The target is a PIN domain-containing protein from Spirochaetales.

Target sequence: MIAYFDSSILLAILFNEERQDEAYSYWSDATTKVSSILLKIETIISLRRMYELNKKKLNSSWLSEKTKELDEYLAEINYRIIDEEMEQFIYLKKELSKCRSLDAIHIATALMYRENNNNENIKLYSFDNAMHELAVHYKFGTNKI

Starting binder sequence: MSFYESFEEEESHESAEQFERFEEEFAEYRREMREEGEEEEEDGEEEEEEEDEEFLQQLAELAKGSNDPPFSKILFRVAYALLRLLLFLFSQ

Predicted complex (target, then binder):
Amino acid sequence: MIAYFDSSILLAILFNEERQDEAYSYWSDATTKVSSILLKIETIISLRRMYELNKKKLNSSWLSEKTKELDEYLAEINYRIIDEEMEQFIYLKKELSKCRSLDAIHIATALMYRENNNNENIKLYSFDNAMHELAVHYKFGTNKI
Amino acid sequence: MSFYESFEEEESHESAEQFERFEEEFAEYRREMREEGEEEEEDGEEEEEEEDEEFLQQLAELAKGSNDPPFSKILFRVAYALLRLLLFLFSQ
């Protein structure tokens, strides 16, 4: 089963004690994991922000240890770059103009993966409300909010 | 100094120039968005735009601070793609 993940799932695995077991179950069920290169960037930035906001409470090795843990998860994902084809897809699909630019990239990438899967449905997992609404709207299989 | 060392120094200068150009374009975008917000705005729209702008600024800073030129080029490519999308969505 192919699943598209946004950063909210991966960050939950790493940091959200209430939802990390749920997030990991979605992760483990996927035999092929796909996302945008944007996911990689979002998770790196989020990790660094968490360190900076909490560094007085964290030891000096925390960032390097968490970065290594994150890199292990990131290595399991197949990424799509953000290229001219992606941008043109978004420009032509005007209903995406109502989204945040980050959400538009994620949903466009998921749609392009589905098209490349012979239009056979894939899962789109996200704990973000706006992304979940987009997943339902485009009829991806998805998690509960 | 070797031929290859000369190339690496040239690439470093290109990265700094790219960062400066990006900052100029992003500053212009922020000015345009502020002017529109003063004319008409909804609280939800302003908050969402600020989140995207913060992410884009953090991305540009990550790209500037990187000691890995191939990774820095990828980050700037993504930053410019995001800025183009923000400008496109703004024009709708």

Every structure and binding outcome described here comes from computational prediction, not from measurement.

## Round 1

What does Leu75→Phe/Leu82→Phe/Phe88→Tyr do to the starting binder? The predicted loss is large. Binder Leu75 rests on target Ile41, Leu82 on target Leu102 and Ile105, and Phe88 on target Tyr91. The extra bulk may crowd these sites, but the variant cannot be placed reliably enough to tell. The starting design remains the incumbent.

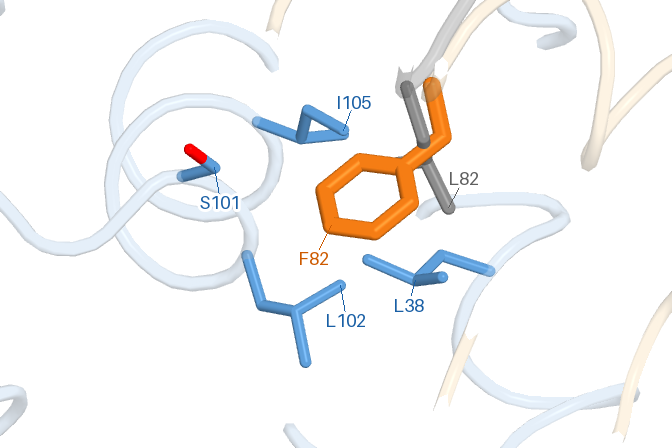
Leu82→Phe near target Leu38, Leu102 and Ile105, with the old side chain gray, the new one orange and target residues blue. In every panel, a dashed line is a polar contact in that particular model; some don't hold up in repeat predictions, and the text doesn't count them.

## Round 2

How does Glu54→Asp/Gln58→Leu fare? It is computed to be strongly unfavorable, with no dependable binding arrangement. In the incumbent, Glu54 grazes target Arg49, while Gln58 lies against target Ile45 and Arg49. Shortening one side chain and making the other nonpolar may leave that arginine poorly partnered.

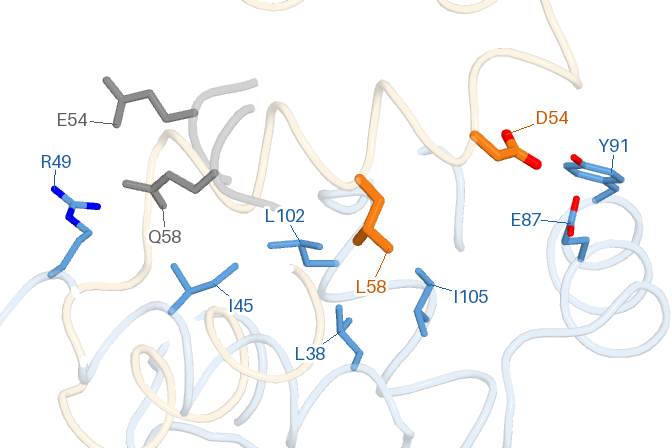
Gln58→Leu/Glu54→Asp laid onto the incumbent's pose, with target Ile45 and Arg49.

## Round 3

What follows from Leu75→Asn/Ala81→Gly/Leu89→Gly? The set is predicted to be severely damaging, and the binder's position becomes uncertain. Leu75 covers target Ile41, Ala81 brushes target Ile82 and Glu87, and Leu89 meets target Ser97 and Ser101. The substitutions strip away nonpolar surface, and the glycines may also loosen the binder's third helix.

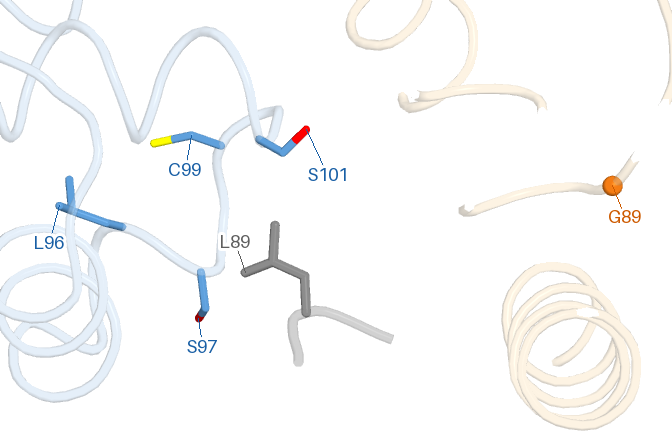
Leu89→Gly laid onto the incumbent's pose, near target Leu96, Ser97 and Ser101.

## Round 4

And Glu61→Gln/Leu89→Phe? This pair is a predicted gain and becomes the incumbent. Phe89 keeps the leucine's contacts with target Ser97 and Ser101 and also reaches target Ile90, Leu96 and Ala104. The broad ring seems to fill a partly hydrophobic pocket more completely. Binder position 61 makes no lasting contact either way, so the ring is the likelier cause, though it is not tested alone.

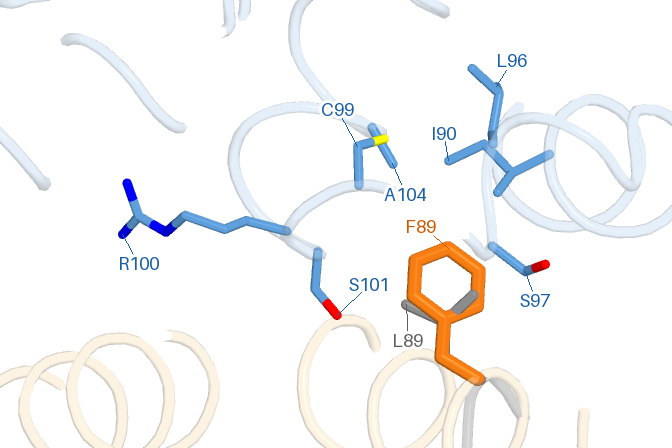
Leu89→Phe among target Ile90, Leu96, Ser97, Ser101 and Ala104.

## Round 5

Where does Glu48→Phe/Arg84→Lys/Phe88→Met leave the design? It is inferior by the score. Phe48 adds target Cys99 to the existing contact with Arg100, Lys84 preserves the salt bridge to target Glu87, and Met88 touches target Ile90 as well as Tyr91. Elsewhere, binder Ala81 gains target Ile82 and binder Leu85 gains Glu87, while binder Val78, Leu85 and Gln92 lose target Ile82, Tyr91 and Ser97, respectively. This mixed exchange offers no clear explanation.

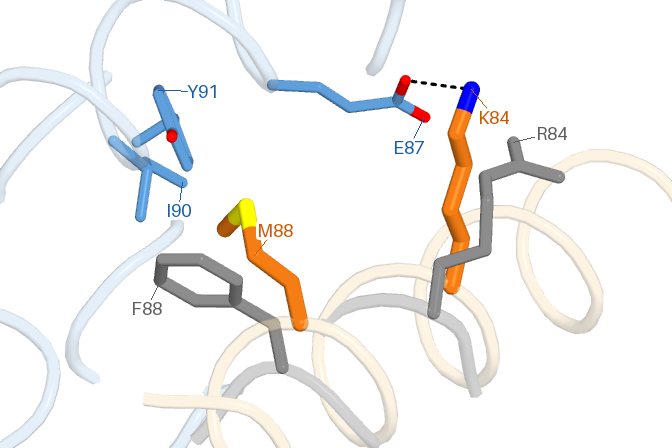
Phe88→Met/Arg84→Lys beside target Glu87, Ile90 and Tyr91.

## Round 6

What about Leu59→Val/Arg84→Tyr? A large predicted loss follows, without a trustworthy model of the complex. Binder Leu59 sits against target Ile41, and valine is both shorter and less suited to a helix. Tyrosine cannot reproduce the salt bridge from Arg84 to target Glu87. Either substitution could be responsible.

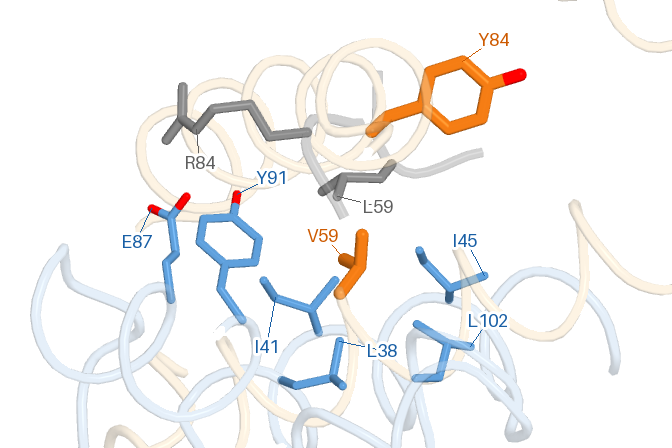
Leu59→Val/Arg84→Tyr laid onto the incumbent's pose, with target Ile41 and Glu87.

## Round 7

How does Glu51→Tyr/Val78→Thr compare with the incumbent? It is computed to be unfavorable. Tyr51 trades a salt bridge to target Arg100 for contact with target Leu102. Thr78 keeps target Ile41 but loses Ile82, and brings a hydroxyl into nonpolar surroundings. Binder Ile74 and Ala81 pick up target Ile37 and Ile82, respectively, but binder Asp52 loses its hydrogen bond to the backbone of target Ser101. The new contacts apparently fail to compensate.

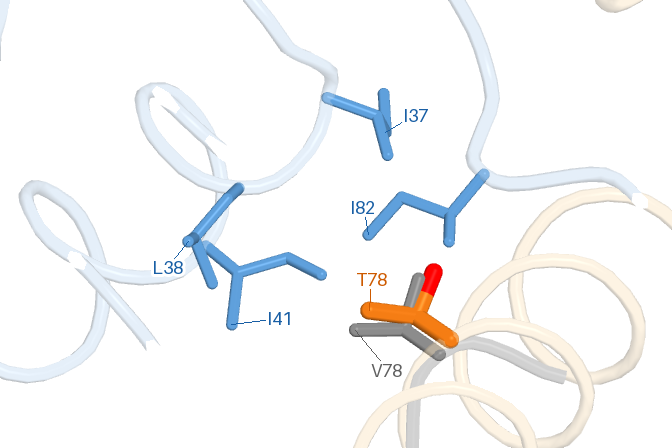
Val78→Thr near target Ile37, Ile41 and Ile82.

## Round 8

What happens with Glu48→Asn/Phe55→Thr/Arg84→Asp? The variant is far inferior by the score, and its placement is unresolved. In the incumbent, Phe55 spreads across target Leu38, Glu42, Ile45 and Leu102, a surface threonine is probably too small to cover. Asp84 would face target Glu87 with a like charge, and Asn48 removes an acid next to target Arg100.

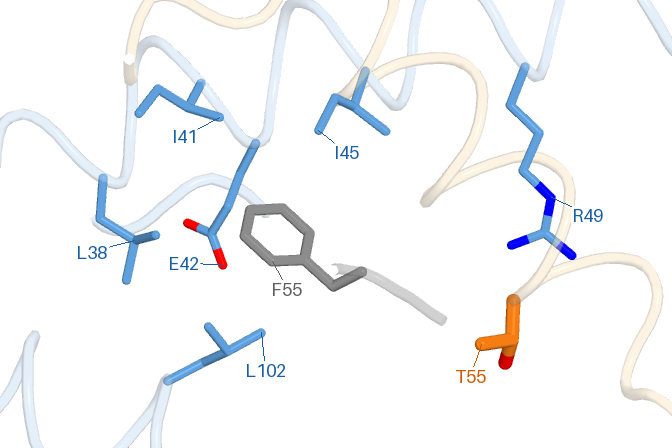
Phe55→Thr laid onto the incumbent's pose, among target Leu38, Glu42, Ile45 and Leu102.

## Round 9

What is the effect of Phe55→Ala/Val78→Ala/Phe89→Gln? It is predicted to be highly damaging, and no credible arrangement emerges. The binder gives up the ring over target Leu38, Ile45 and Leu102, along with the ring beside target Ile90 and Leu96. Position 78, against target Ile41 and Ile82, shrinks too. The combined loss of hydrophobic surface is a plausible cause, but it implicates no single substitution.

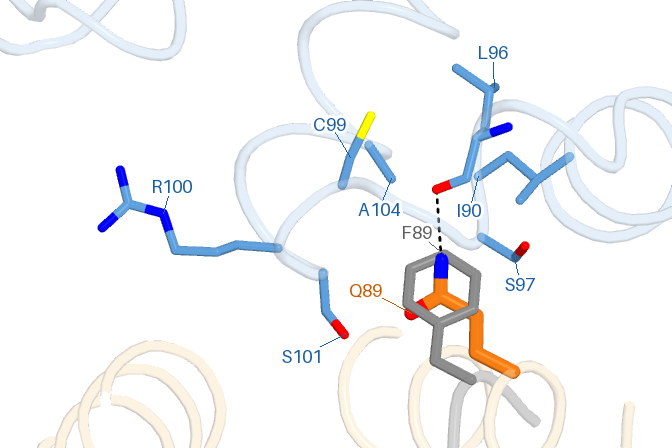
Phe89→Gln near target Ile90, Leu96, Ser97 and Ala104.

## Round 10

What comes of Gln58→Asp/Leu82→Ile/Phe88→Ser? The set is computed to be favorable and is carried forward as the incumbent. Asp58 stays against target Ile45 and adds a salt bridge to target Arg49, which the leucine of round 2 could not offer. Ile82 retains target Leu102 but lets go of Ile105, and little Ser88 still reaches target Tyr91. Hydrogen bonds also appear from binder Asp52 to target Ser101 and from binder Gln92 to target Ser97. Better polar pairing may explain the result, although no substitution is isolated.

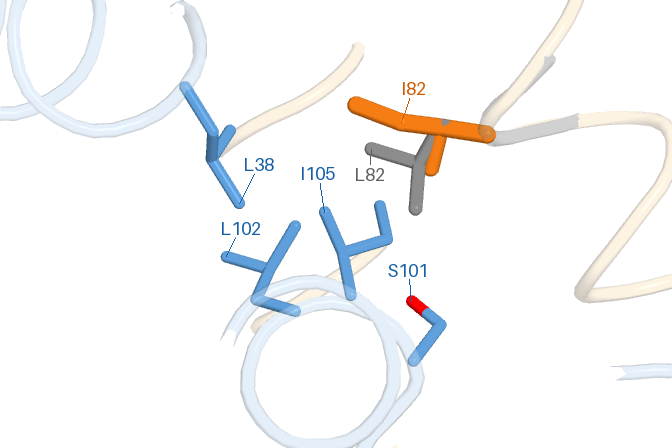
Leu82→Ile near target Leu38, Leu102 and Ile105.

## Round 11

How does the binder respond to Glu51→Gln/Leu59→Tyr? The predicted loss is steep, leaving its position in doubt. Neutral glutamine cannot keep the salt bridge from Glu51 to target Arg100. Leu59 only skims target Ile41 and Ile45 in this incumbent, yet a light contact need not mean there is room for tyrosine.

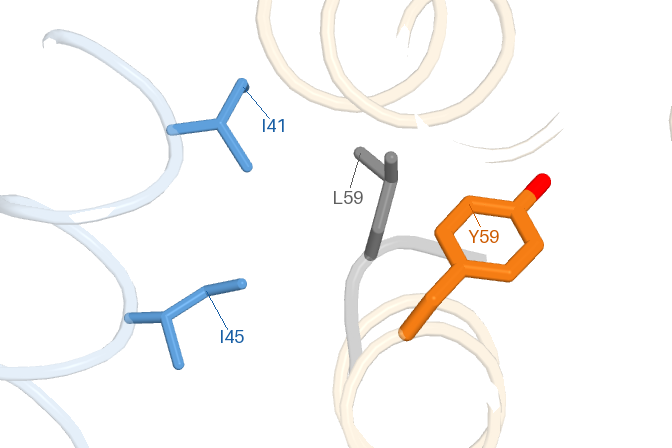
Leu59→Tyr beside target Ile41 and Ile45.

## Round 12

What does Phe55→Tyr/Arg84→Ile/Gln92→Ala bring? It is computed to be very unfavorable, with no well-defined complex. Tyr55 adds a hydroxyl where phenylalanine nestles among target Leu38, Ile41, Glu42, Ile45 and Leu102, and burying it may be costly. The other substitutions remove the groups that form the salt bridge to target Glu87 and the hydrogen bond to target Ser97.

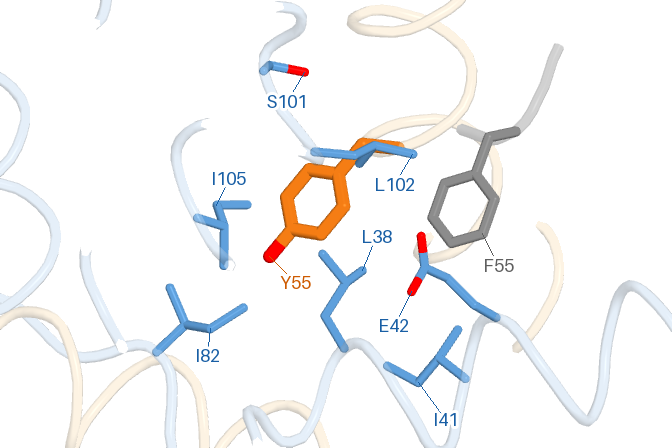
Phe55→Tyr laid onto the incumbent's pose, among target Leu38, Ile41, Glu42 and Leu102.

## Round 13

And Leu59→Tyr/Phe71→Tyr/Phe89→Ile? By the score this is greatly inferior, and the model settles on no reliable placement. Tyr59 again enlarges a side chain near target Ile41 and Ile45, while Tyr71 alters a glancing contact with target Ile44. Isoleucine at binder position 89 remains hydrophobic but probably cannot span target Ile90, Leu96 and Ala104 as the ring does.

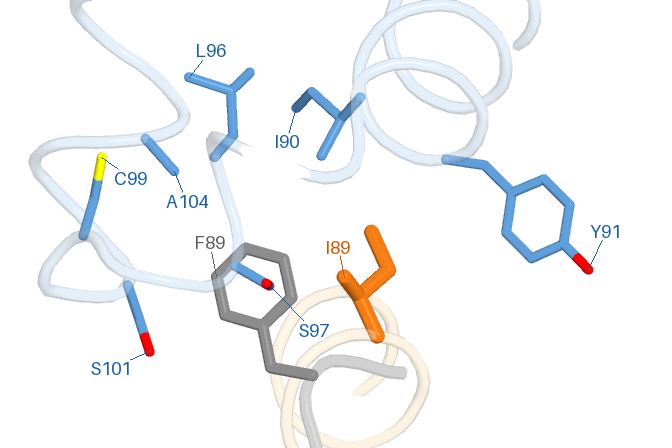
Phe89→Ile near target Ile90, Leu96, Ser97 and Ala104.

## Round 14

What results from Leu62→Ala/Leu75→Pro/Leu86→Gln? The predicted loss is severe, and the new contacts cannot be determined. These binder leucines lie against target Arg48, Ile41 and Ser101, respectively. Besides the nonpolar surface given up, proline lacks the backbone hydrogen a helix relies on and may distort the binder's third helix.

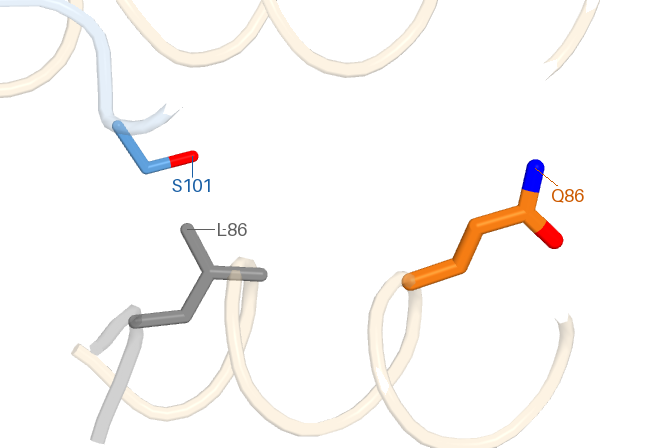
Leu86→Gln laid onto the incumbent's pose, beside target Ser101.

## Round 15

How does Glu11→Asn/Val78→Ala/Ala81→Ile turn out? It is predicted to be advantageous and takes over as the incumbent. Where Ala81 only brushed target Ile82 and Glu87, Ile81 lies along target Ile82, Asp83, Glu84 and Glu87. Ala78 keeps target Ile82 but releases Ile41, and binder position 11 stays out of steady contact.

Binder Phe71, Ile74 and Arg77 now reach target Lys40, Ile81 and Asp83, respectively. Meanwhile, binder Asp52 loses its hydrogen bonds to target Ser101, and binder Leu62 leaves target Arg48. Shrinking position 78 while enlarging 81, about a turn away, may seat the helix better. Ala78 also appeared in round 9, so it evidently does not force a loss by itself.

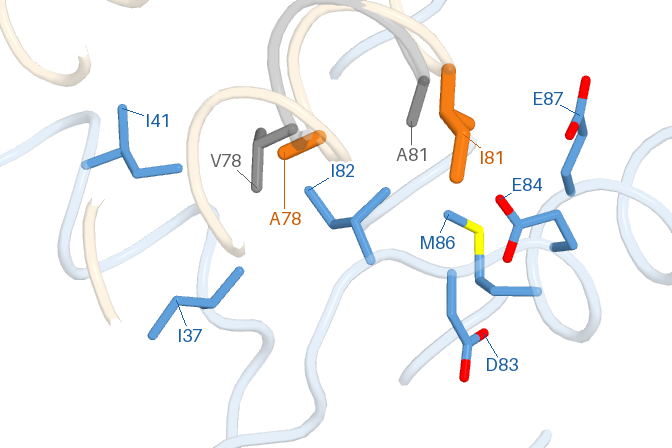
Ala81→Ile/Val78→Ala near target Ile41, Ile82, Asp83, Glu84 and Glu87.

## Round 16

What does Arg77→Asp/Ile81→Arg/Phe89→Arg do? It is computed to be unfavorable, so the incumbent stays. Asp77 gives up the arginine's contact with target Asp83 and salt bridge to Glu84, while Arg81 gains a salt bridge to target Glu87. Arg89 hydrogen-bonds to target Ser101 and the backbone of Leu96 and Cys99, but abandons Ile90 and Ala104. Binder Leu85 gains target Ser101 and loses Tyr91, and binder Glu48 and Ile74 lose target Arg100 and Ile81. The new polar bonds seem not to repay what is lost.

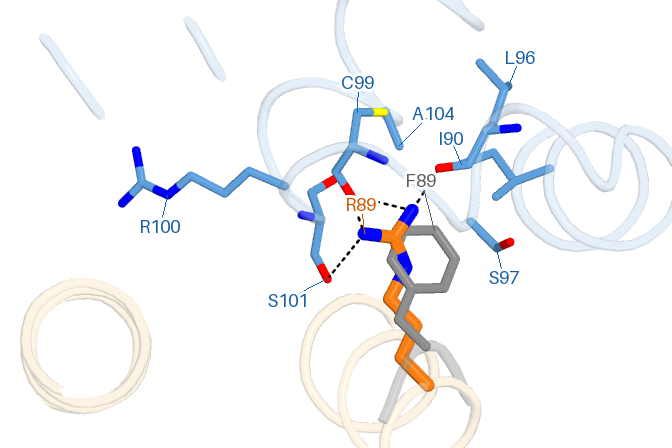
Phe89→Arg among target Ile90, Leu96, Cys99, Ser101 and Ala104.

## What the target wants

The best design is that of round 15, which also carries the substitutions of rounds 4 and 10. It is far superior to the start by the score, and its interface is predicted with confidence.

Final binder sequence: MSFYESFEEENSHESAEQFERFEEEFAEYRREMREEGEEEEEDGEEEEEEEDEEFLQDLAQLAKGSNDPPFSKILFRAAYIILRLLLSFFSQ

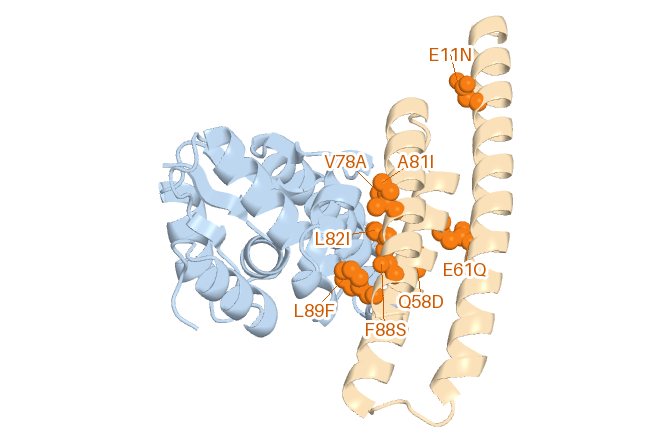
The final complex, with the target pale blue, the binder pale orange and the side chains that differ from the start as orange spheres.

The predictions favor a hydrophobic center carried by the binder's second and third helices. Binder Phe55 covers target Leu38, Ile41, Ile45 and Leu102, and Phe89 fills the site around target Ile90, Leu96 and Ala104. Aliphatic side chains complete the surface: Leu59 and Leu75 on target Ile41, Ile82 on target Leu102 and Ile105, Leu85 on target Ile90, Tyr91 and Ile105, and Ala78 with Ile81 on target Ile82. A small serine suffices at binder position 88.

Around that center, they favor opposite charges: binder Asp52 and Asp58 for target Arg100 and Arg49, and binder Arg77 and Arg84 for target Glu84 and Glu87.

They disfavor variants that replace Phe55, Phe89, Leu59 or Leu75, remove the charge at binder position 51 or 84, or put glycine or proline in the third helix. Since every round combines substitutions, these preferences are inferences from whole variants.